# Tracing side-chain changes in a minibinder against a LytTR family protein

The starting design was an 88-residue helical minibinder that laid its second and third helices against a LytTR family DNA-binding domain-containing protein from Agathobacter sp.

Target sequence, possibly one domain of the protein: MPYNDIMYIEKNGHDVILHTTSNVFVERISLNEISKRLPVFFIRAHKSYIVNINKVLSLRINELFLPNNVTIPVSRSYLTNIKKKLLEIAR

Starting binder: MSLEKMIKEFLDKFIKNFKEYFEEVKKSGSKKESKELLKAIEEFEDFAASLFFKAVKNKKIKIAEIIFKALNQADDIYDEVAKLLKSQ

Predicted structure:
Amino acid sequence: MPYNDIMYIEKNGHDVILHTTSNVFVERISLNEISKRLPVFFIRAHKSYIVNINKVLSLRINELFLPNNVTIPVSRSYLTNIKKKLLEIAR
Amino acid sequence: MSLEKMIKEFLDKFIKNFKEYFEEVKKSGSKKESKELLKAIEEFEDFAASLFFKAVKNKKIKIAEIIFKALNQADDIYDEVAKLLKSQ
Repeated sequence: MPYNDIMYIEKNGHDVILHTTSNVFVERISLNEISKRLPVFFIRAHKSYIVNINKVLSLRINELFLPNNVTIPVSRSYLTNIKKKLLEIAR
Repeated sequence: MSLEKMIKEFLDKFIKNFKEYFEEVKKSGSKKESKELLKAIEEFEDFAASLFFKAVKNKKIKIAEIIFKALNQADDIYDEVAKLLKSQ
């Protein structure tokens, strides 16, 4: 599965749920572990979410907007990391 | 005047106003004024975050850097006001 087809990854107990453009997949792995496998355009937005920044439509102080009316919560501390990553990727 | 300079001056005015208001809040010790300042900073940051994303998406790197800097300054003031509010 191409990484860019994944919109976001959600923690679900001992598993993660990979939300893609067409399907949902489940993998027995932690967010921390799957993070090590992901390209740089995947960013931790929340303790429970990793987001493909290429799929983000807009950024607000407390949430990211993705297609299909999906919103991902962002804490202030994670917002700082998101902003840094966006600037690094854009350069 | 360049767009970068206009955006910087616009954002710097907000930051300056927050700093001035914080000095007044420190003198008054008002919990209500501290809460009002936090809310104003949050509203500014919400606006600035959306502007930052648009600048990044459009490859306007210098503009994105200007907004990033303003967001960091706003965060610093926010944290100081929040610390003060806890002591009131």

Binder helix 2 ran along the target strand and loop around Leu59, Arg60 and Ile61. Binder Phe52 and Phe68 leaned on the target helix bearing Lys83 and Leu87, while acidic side chains paired with target Arg60, Arg76, Lys83 and Arg91. All structures and outcomes came from a prediction model's assessment of the interface, not from measurement.

## Phe53→Arg + Val56→Leu + Phe68→Asp

Binder Phe53 covered target residues 56–59 and Leu86, binder Val56 also touched that leucine, and Phe68 lay against target Lys83, Lys84 and Leu87. The combination was predicted to be severely damaging and was dropped. No reliable pose emerged, possibly because two charges entered largely nonpolar packing at once.

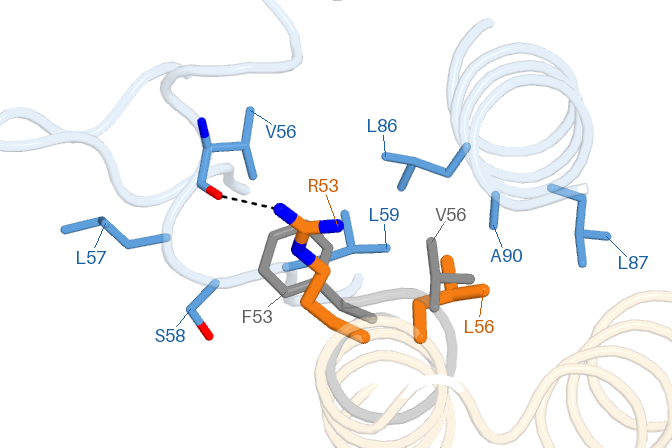
Phe53→Arg and Val56→Leu near target Leu59, Leu86 and Ala90, with old side chains gray, new ones orange and target residues blue. Here and below, any dashes link polar atoms that lie close in one sampled model; a bond that most other predictions lack is treated as absent in the text.

## Ala49→Leu + Ile61→Val

Binder Ala49 touched target Leu59 and Arg60, and binder Ile61 rested on target Ala90. This pair was predicted to be strongly advantageous, giving a new best design so far. Leu49 additionally reached target Ile61, Leu79 and Lys83, and Val61 added target Arg91, although binder Ser50 lost its backbone hydrogen bond to target Leu59. Leucine plausibly filled space between the target's strand and helix, but neither change was tested alone.

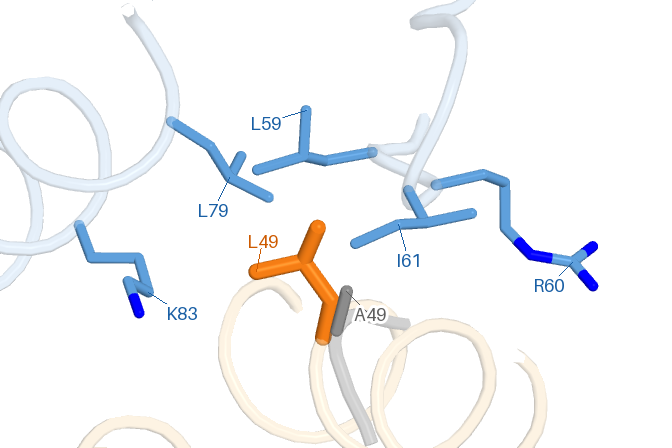
Ala49→Leu among target Leu59, Arg60, Ile61, Leu79 and Lys83.

## Phe52→Val + Val61→Tyr

Binder Phe52 lay across target Lys83, Leu86 and Leu87, while Val61 met target Ala90 and Arg91. Replacing both was predicted to do heavy damage. Val52 only grazed target Leu86, and Tyr61 kept just Ala90. Lost packing, an oversized tyrosine or both may have been responsible.

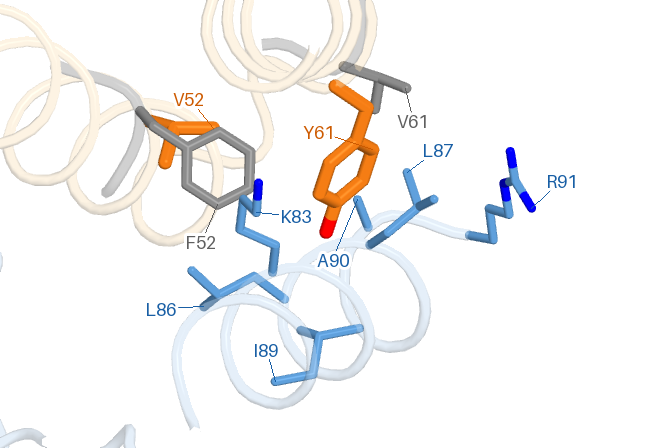
Phe52→Val and Val61→Tyr beside target Leu86, Leu87, Ala90 and Arg91.

## Glu42→Tyr + Phe52→Arg

Binder Glu42 touched target Ile61, and Phe52 covered the target helix. The variant was predicted to be highly damaging. It could not be placed with confidence, perhaps because arginine brought a charge against target Leu86 and Leu87.

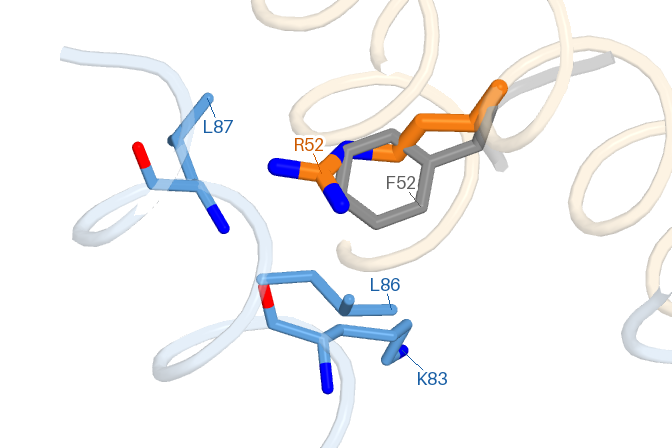
Phe52→Arg overlaid on the earlier design's pose, with target Lys83, Leu86 and Leu87.

## Asp46→Gly + Phe52→Ser + Asn72→Asp

Binder Asp46 made a salt bridge to target Arg60 and a hydrogen bond to the backbone of target Ile61. Phe52 sat on the target helix, where Asn72 brushed target Lys83. Severe damage was predicted, with no dependable pose. Glycine and serine probably stripped away polar anchoring and nonpolar packing together, and glycine also tends to destabilize helices.

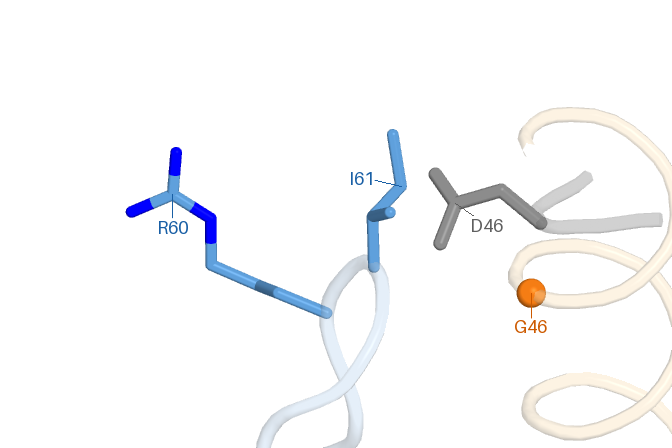
Asp46→Gly next to target Arg60 and Ile61.

## Phe52→Ile + Tyr78→Phe

Binder Phe52 contacted target Lys83, Leu86 and Leu87, and Tyr78 lay against target Arg76. These changes were predicted to be tolerated, leaving the design about level, and were not kept. Phe78 preserved the arginine contact, but Ile52 only skimmed target Leu86. The ring at 52 therefore seemed dispensable here, which casts some suspicion on Tyr61 in the earlier Val52 variant.

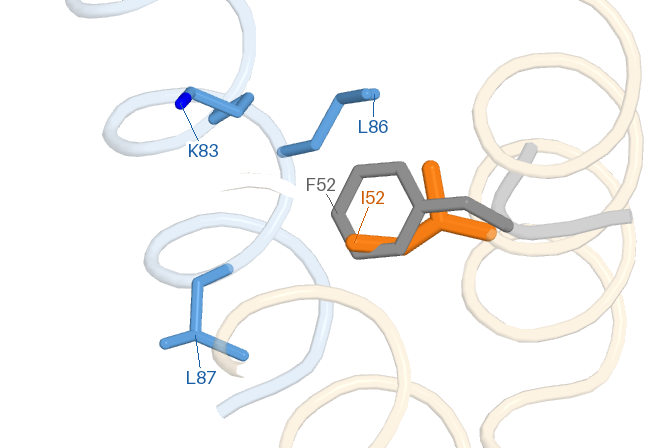
Phe52→Ile facing target Lys83, Leu86 and Leu87.

## Glu45→Lys + Ala64→Gly + Glu65→Asp

Binder Glu45 paired with target Arg76, Ala64 lightly touched target Leu87, and Glu65 lay on that leucine while pairing with target Arg91. Together the changes were predicted to be very damaging. Lys45 met target Ile61 but lost the salt bridge, whereas Asp65 kept its bridge and lost the leucine. Charge reversal and a helix-loosening glycine were both plausible costs.

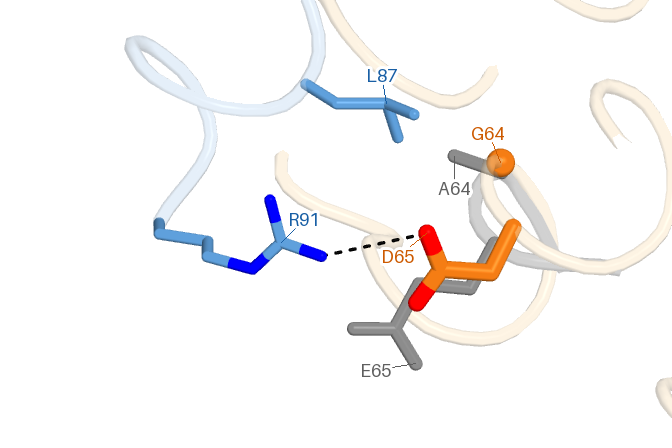
Ala64→Gly and Glu65→Asp near target Leu87 and Arg91.

## Glu45→Phe + Leu49→Met

Binder Glu45 bridged to target Arg76, and Leu49 sat between the target's strand and helix. The prediction was again one of heavy damage. Phe45 rested on target Ile61, and Met49 retained only target Leu59 and Lys83. Binder Asp79 picked up the arginine, apparently without making up for the losses.

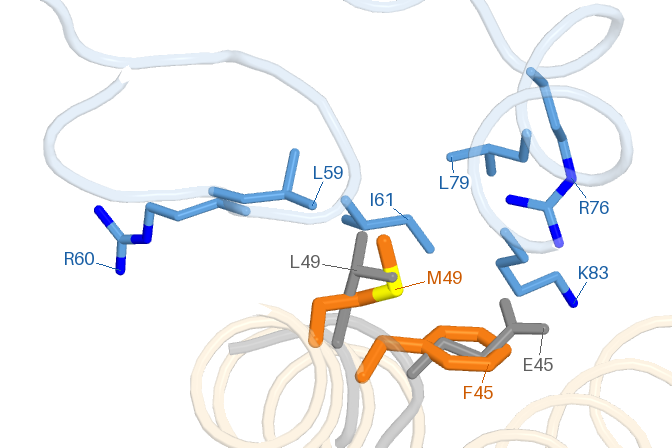
Glu45→Phe and Leu49→Met with target Leu59, Ile61, Arg76 and Lys83.

## Leu49→Phe + Phe68→Leu

Binder Leu49 reached from target Leu59 across to Leu79, while Phe68 covered target Lys83, Lys84 and Leu87. Swapping them was predicted to be damaging. Phe49 added target Ile82, but Leu68 held only Lys83, and binder Phe52 lost target Leu87. Thinner packing along the helix may have outweighed the extra reach.

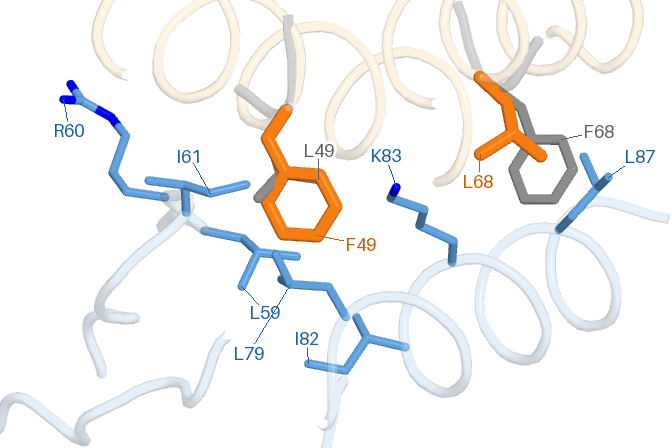
Leu49→Phe and Phe68→Leu among target Leu59, Leu79, Ile82, Lys83 and Leu87.

## Val61→Leu + Leu71→Phe

Binder Val61 touched target Ala90 and Arg91, and Leu71 touched target Lys83. Enlarging both was predicted to be severely damaging. The new side chains kept the same partners, so the contacts did not explain the result.

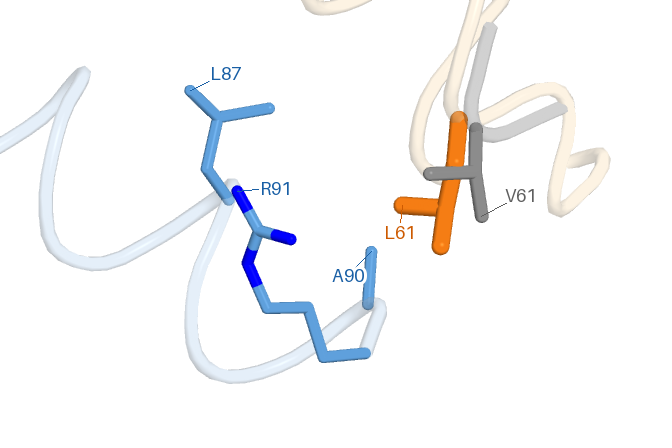
Val61→Leu beside target Leu87, Ala90 and Arg91.

## Leu49→Trp + Phe68→Lys + Asp75→Glu

Binder Leu49 and Phe68 both pressed against target Lys83, and Asp75 paired with that lysine and target Arg76. This set was predicted to do great damage, and it yielded no trustworthy pose. Tryptophan may have been too bulky, and lysine would have faced an already positive surface.

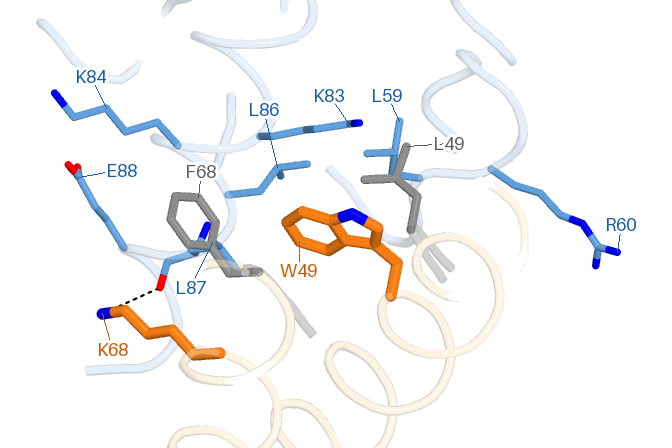
Leu49→Trp and Phe68→Lys near target Leu59, Lys83, Lys84 and Leu87.

## Glu42→Thr + Glu65→Tyr + Asp75→Tyr

Binder Glu42 touched target Ile61, Glu65 paired with target Arg91, and Asp75 with target Arg76 and Lys83. Removing these acids was predicted to be damaging. Thr42 kept its contact, and the tyrosines lay on target Leu87 and Arg76. Their packing probably did not repay the missing salt bridges.

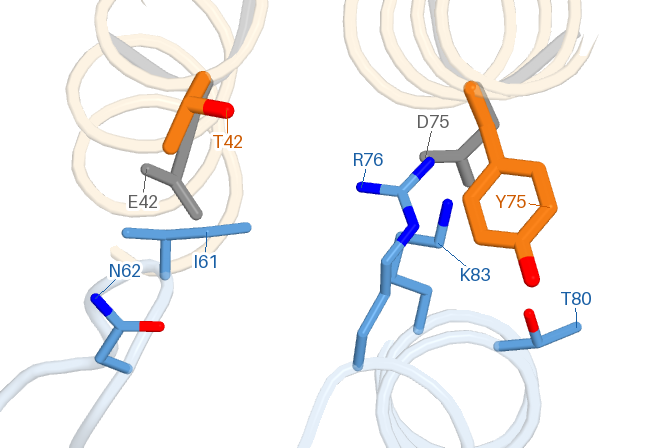
Glu42→Thr and Asp75→Tyr with target Ile61, Arg76 and Lys83.

## Asp46→Phe + Leu49→Tyr + Glu65→Ser

Binder Asp46 and Glu65 held target Arg60 and Arg91, with Leu49 tucked against target Leu59 and Leu79. The changes were predicted to be highly damaging, leaving the binder's position uncertain. Neither salt bridge could have survived, and tyrosine may have pushed a hydroxyl into nonpolar surroundings.

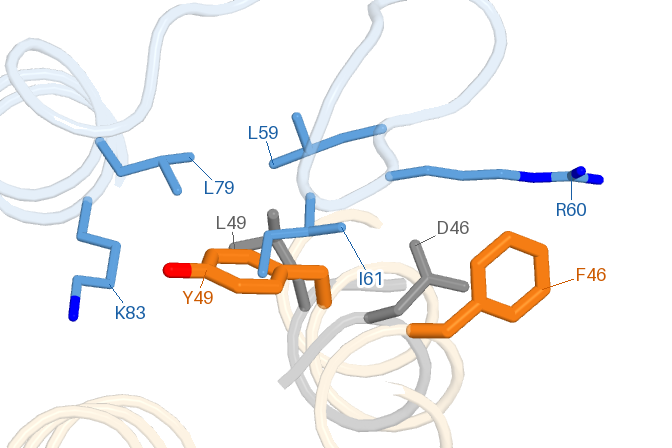
Asp46→Phe and Leu49→Tyr near target Leu59, Arg60, Ile61 and Leu79.

## Glu45→Arg + Leu71→Phe + Tyr78→Asn

Binder Glu45 and Tyr78 both engaged target Arg76, while Leu71 touched target Lys83. Heavy damage was predicted. Arg45 and Phe71 reached target Ile61, but Arg45 also sat close to target Arg76, which lost its bridge to binder Asp75 while gaining one to Asp79. Asn78 had no stable partner. Repulsion and lost aromatic packing likely contributed.

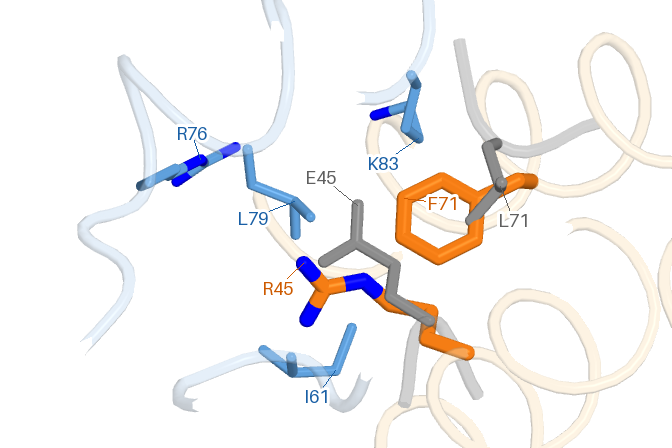
Glu45→Arg and Leu71→Phe among target Ile61, Arg76, Leu79 and Lys83.

## Leu49→Tyr + Phe52→Glu + Leu71→Trp

Binder Leu49, Phe52 and Leu71 all gathered around target Lys83. Replacing them was predicted to be very damaging. No convincing complex resulted, perhaps because two large rings and a charge disrupted the nonpolar center.

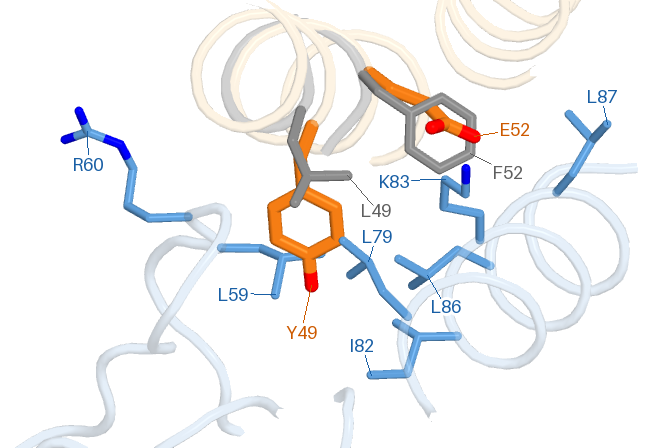
Leu49→Tyr and Phe52→Glu overlaid on the earlier design's pose, with target Leu59, Leu79, Lys83 and Leu86.

## Phe68→Trp + Asn72→Lys

Binder Phe68 spanned target Lys83, Lys84 and Leu87, and Asn72 just reached the first of these. The pair was predicted to be strongly damaging. Trp68 lost target Lys84, and Lys72 found no lasting contact. Extra bulk, or positive charge near the target's lysines, could account for this.

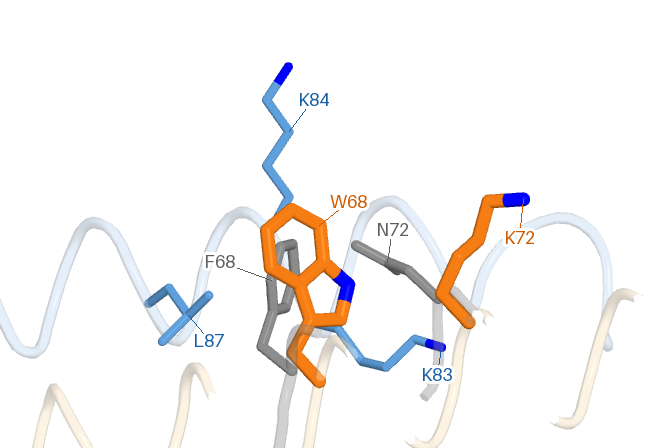
Phe68→Trp and Asn72→Lys facing target Lys83, Lys84 and Leu87.

## Phe53→Met + Phe68→Asp + Asp75→Asn

Binder Phe53 covered target Ile53, residues 56–59 and Leu86. Phe68 lay on the target helix, and Asp75 paired with target Arg76 and Lys83. The combination was predicted to be advantageous and was carried forward.

Met53 touched only target Leu59, Asp68 formed a salt bridge to target Lys83 while still touching Leu87, and Asn75 hydrogen-bonded to target Arg76. Binder Lys57 gained a hydrogen bond to the backbone of target Leu57, and Lys59 met target Ala90. The relocated acid and these new contacts may have helped, though no change was isolated. Asp68 had also appeared in the first variant, so that damage more likely involved its companions or the different background.

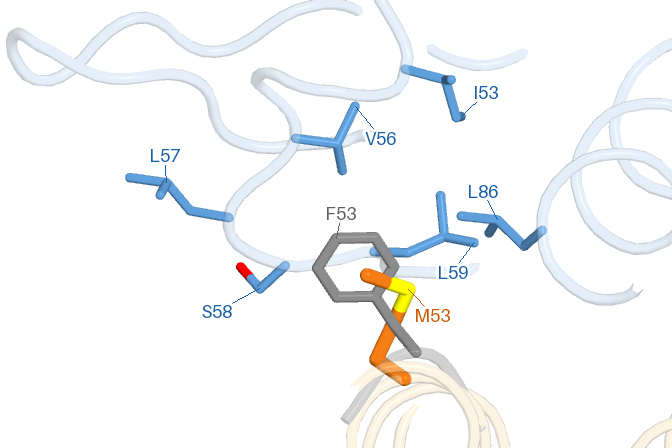
Phe53→Met beside target Ile53, Val56, Leu57, Ser58, Leu59 and Leu86.

## Phe52→His + Lys59→Pro + Tyr78→His

Binder Phe52 lay on the target helix and Tyr78 on target Arg76. Lys59, in a binder loop, touched target Ala90 and hydrogen-bonded to the backbone of target Ile89. Severe damage was predicted, and no reliable pose remained. Histidine was perhaps too polar at 52, and proline could have reshaped the loop.

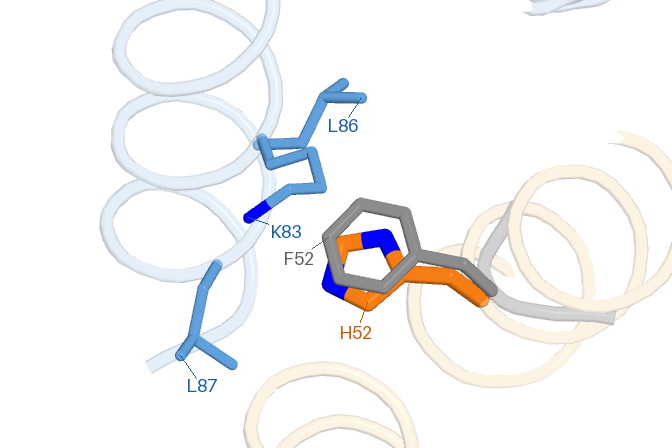
Phe52→His near target Lys83, Leu86 and Leu87.

## Ala64→Pro + Leu71→Asn

Binder Ala64 grazed target Leu87, and Leu71 rested on target Lys83. The variant was predicted to be highly damaging. Pro64 pressed on the leucine and Asn71 hydrogen-bonded to the lysine, but binder Lys59 lost its bond to target Ile89 and Val61 left target Ala90. Proline may have distorted helix 3.

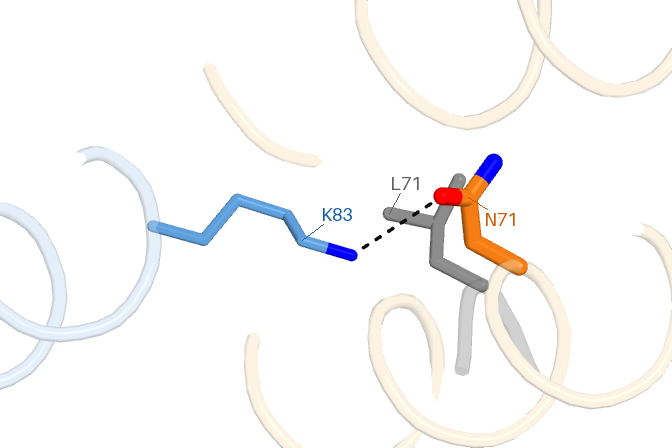
Leu71→Asn next to target Lys83.

## The design with Ala49→Leu + Phe53→Met + Ile61→Val + Phe68→Asp + Asp75→Asn

The best design overall carried these five changes. Together they were predicted to be strongly advantageous over the start, with a confidently modelled interface.

Final binder: MSLEKMIKEFLDKFIKNFKEYFEEVKKSGSKKESKELLKAIEEFEDFALSLFMKAVKNKKVKIAEIIDKALNQANDIYDEVAKLLKSQ

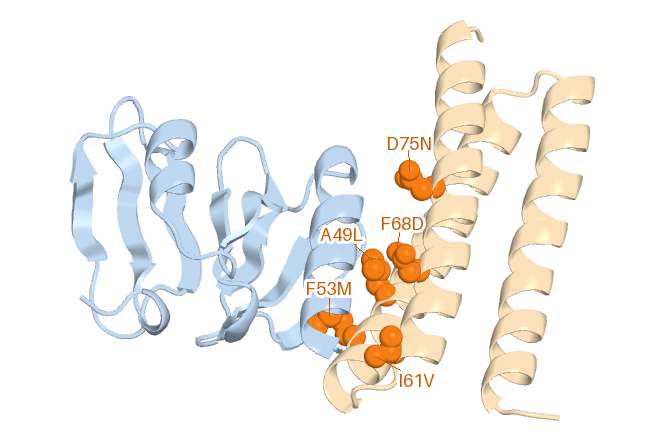
The final complex, with the target pale blue, the binder pale orange and side chains that differ from the start as orange spheres.

## What this target wants from a binder

The predictions favored a nonpolar center bordered by partners for the target's basic residues. At binder position 49, leucine linked target Leu59 and Ile61 to Leu79 and Lys83, and variants carrying methionine or aromatics there all fared worse. Position 52 suited phenylalanine against target Leu86 and Leu87, with isoleucine tolerated. Binder Met53, Val56, Val61 and Leu71 completed the packing.

Around that center, the favored design offered Glu45, Asn75 and an aromatic ring at 78 to target Arg76, Asp46 to the backbone of target Ile61, Asp68 to target Lys83, and Glu65 to target Arg91. Binder Lys57 and Lys59 added hydrogen bonds to the target backbone.

The predictions disfavored variants with positive charge at binder positions 45, 68 or 72, polar residues at 52, larger side chains at 61 or 71, or glycine or proline in the contacting helices. Because changes always came in groups, each of these preferences remains an inference from combinations.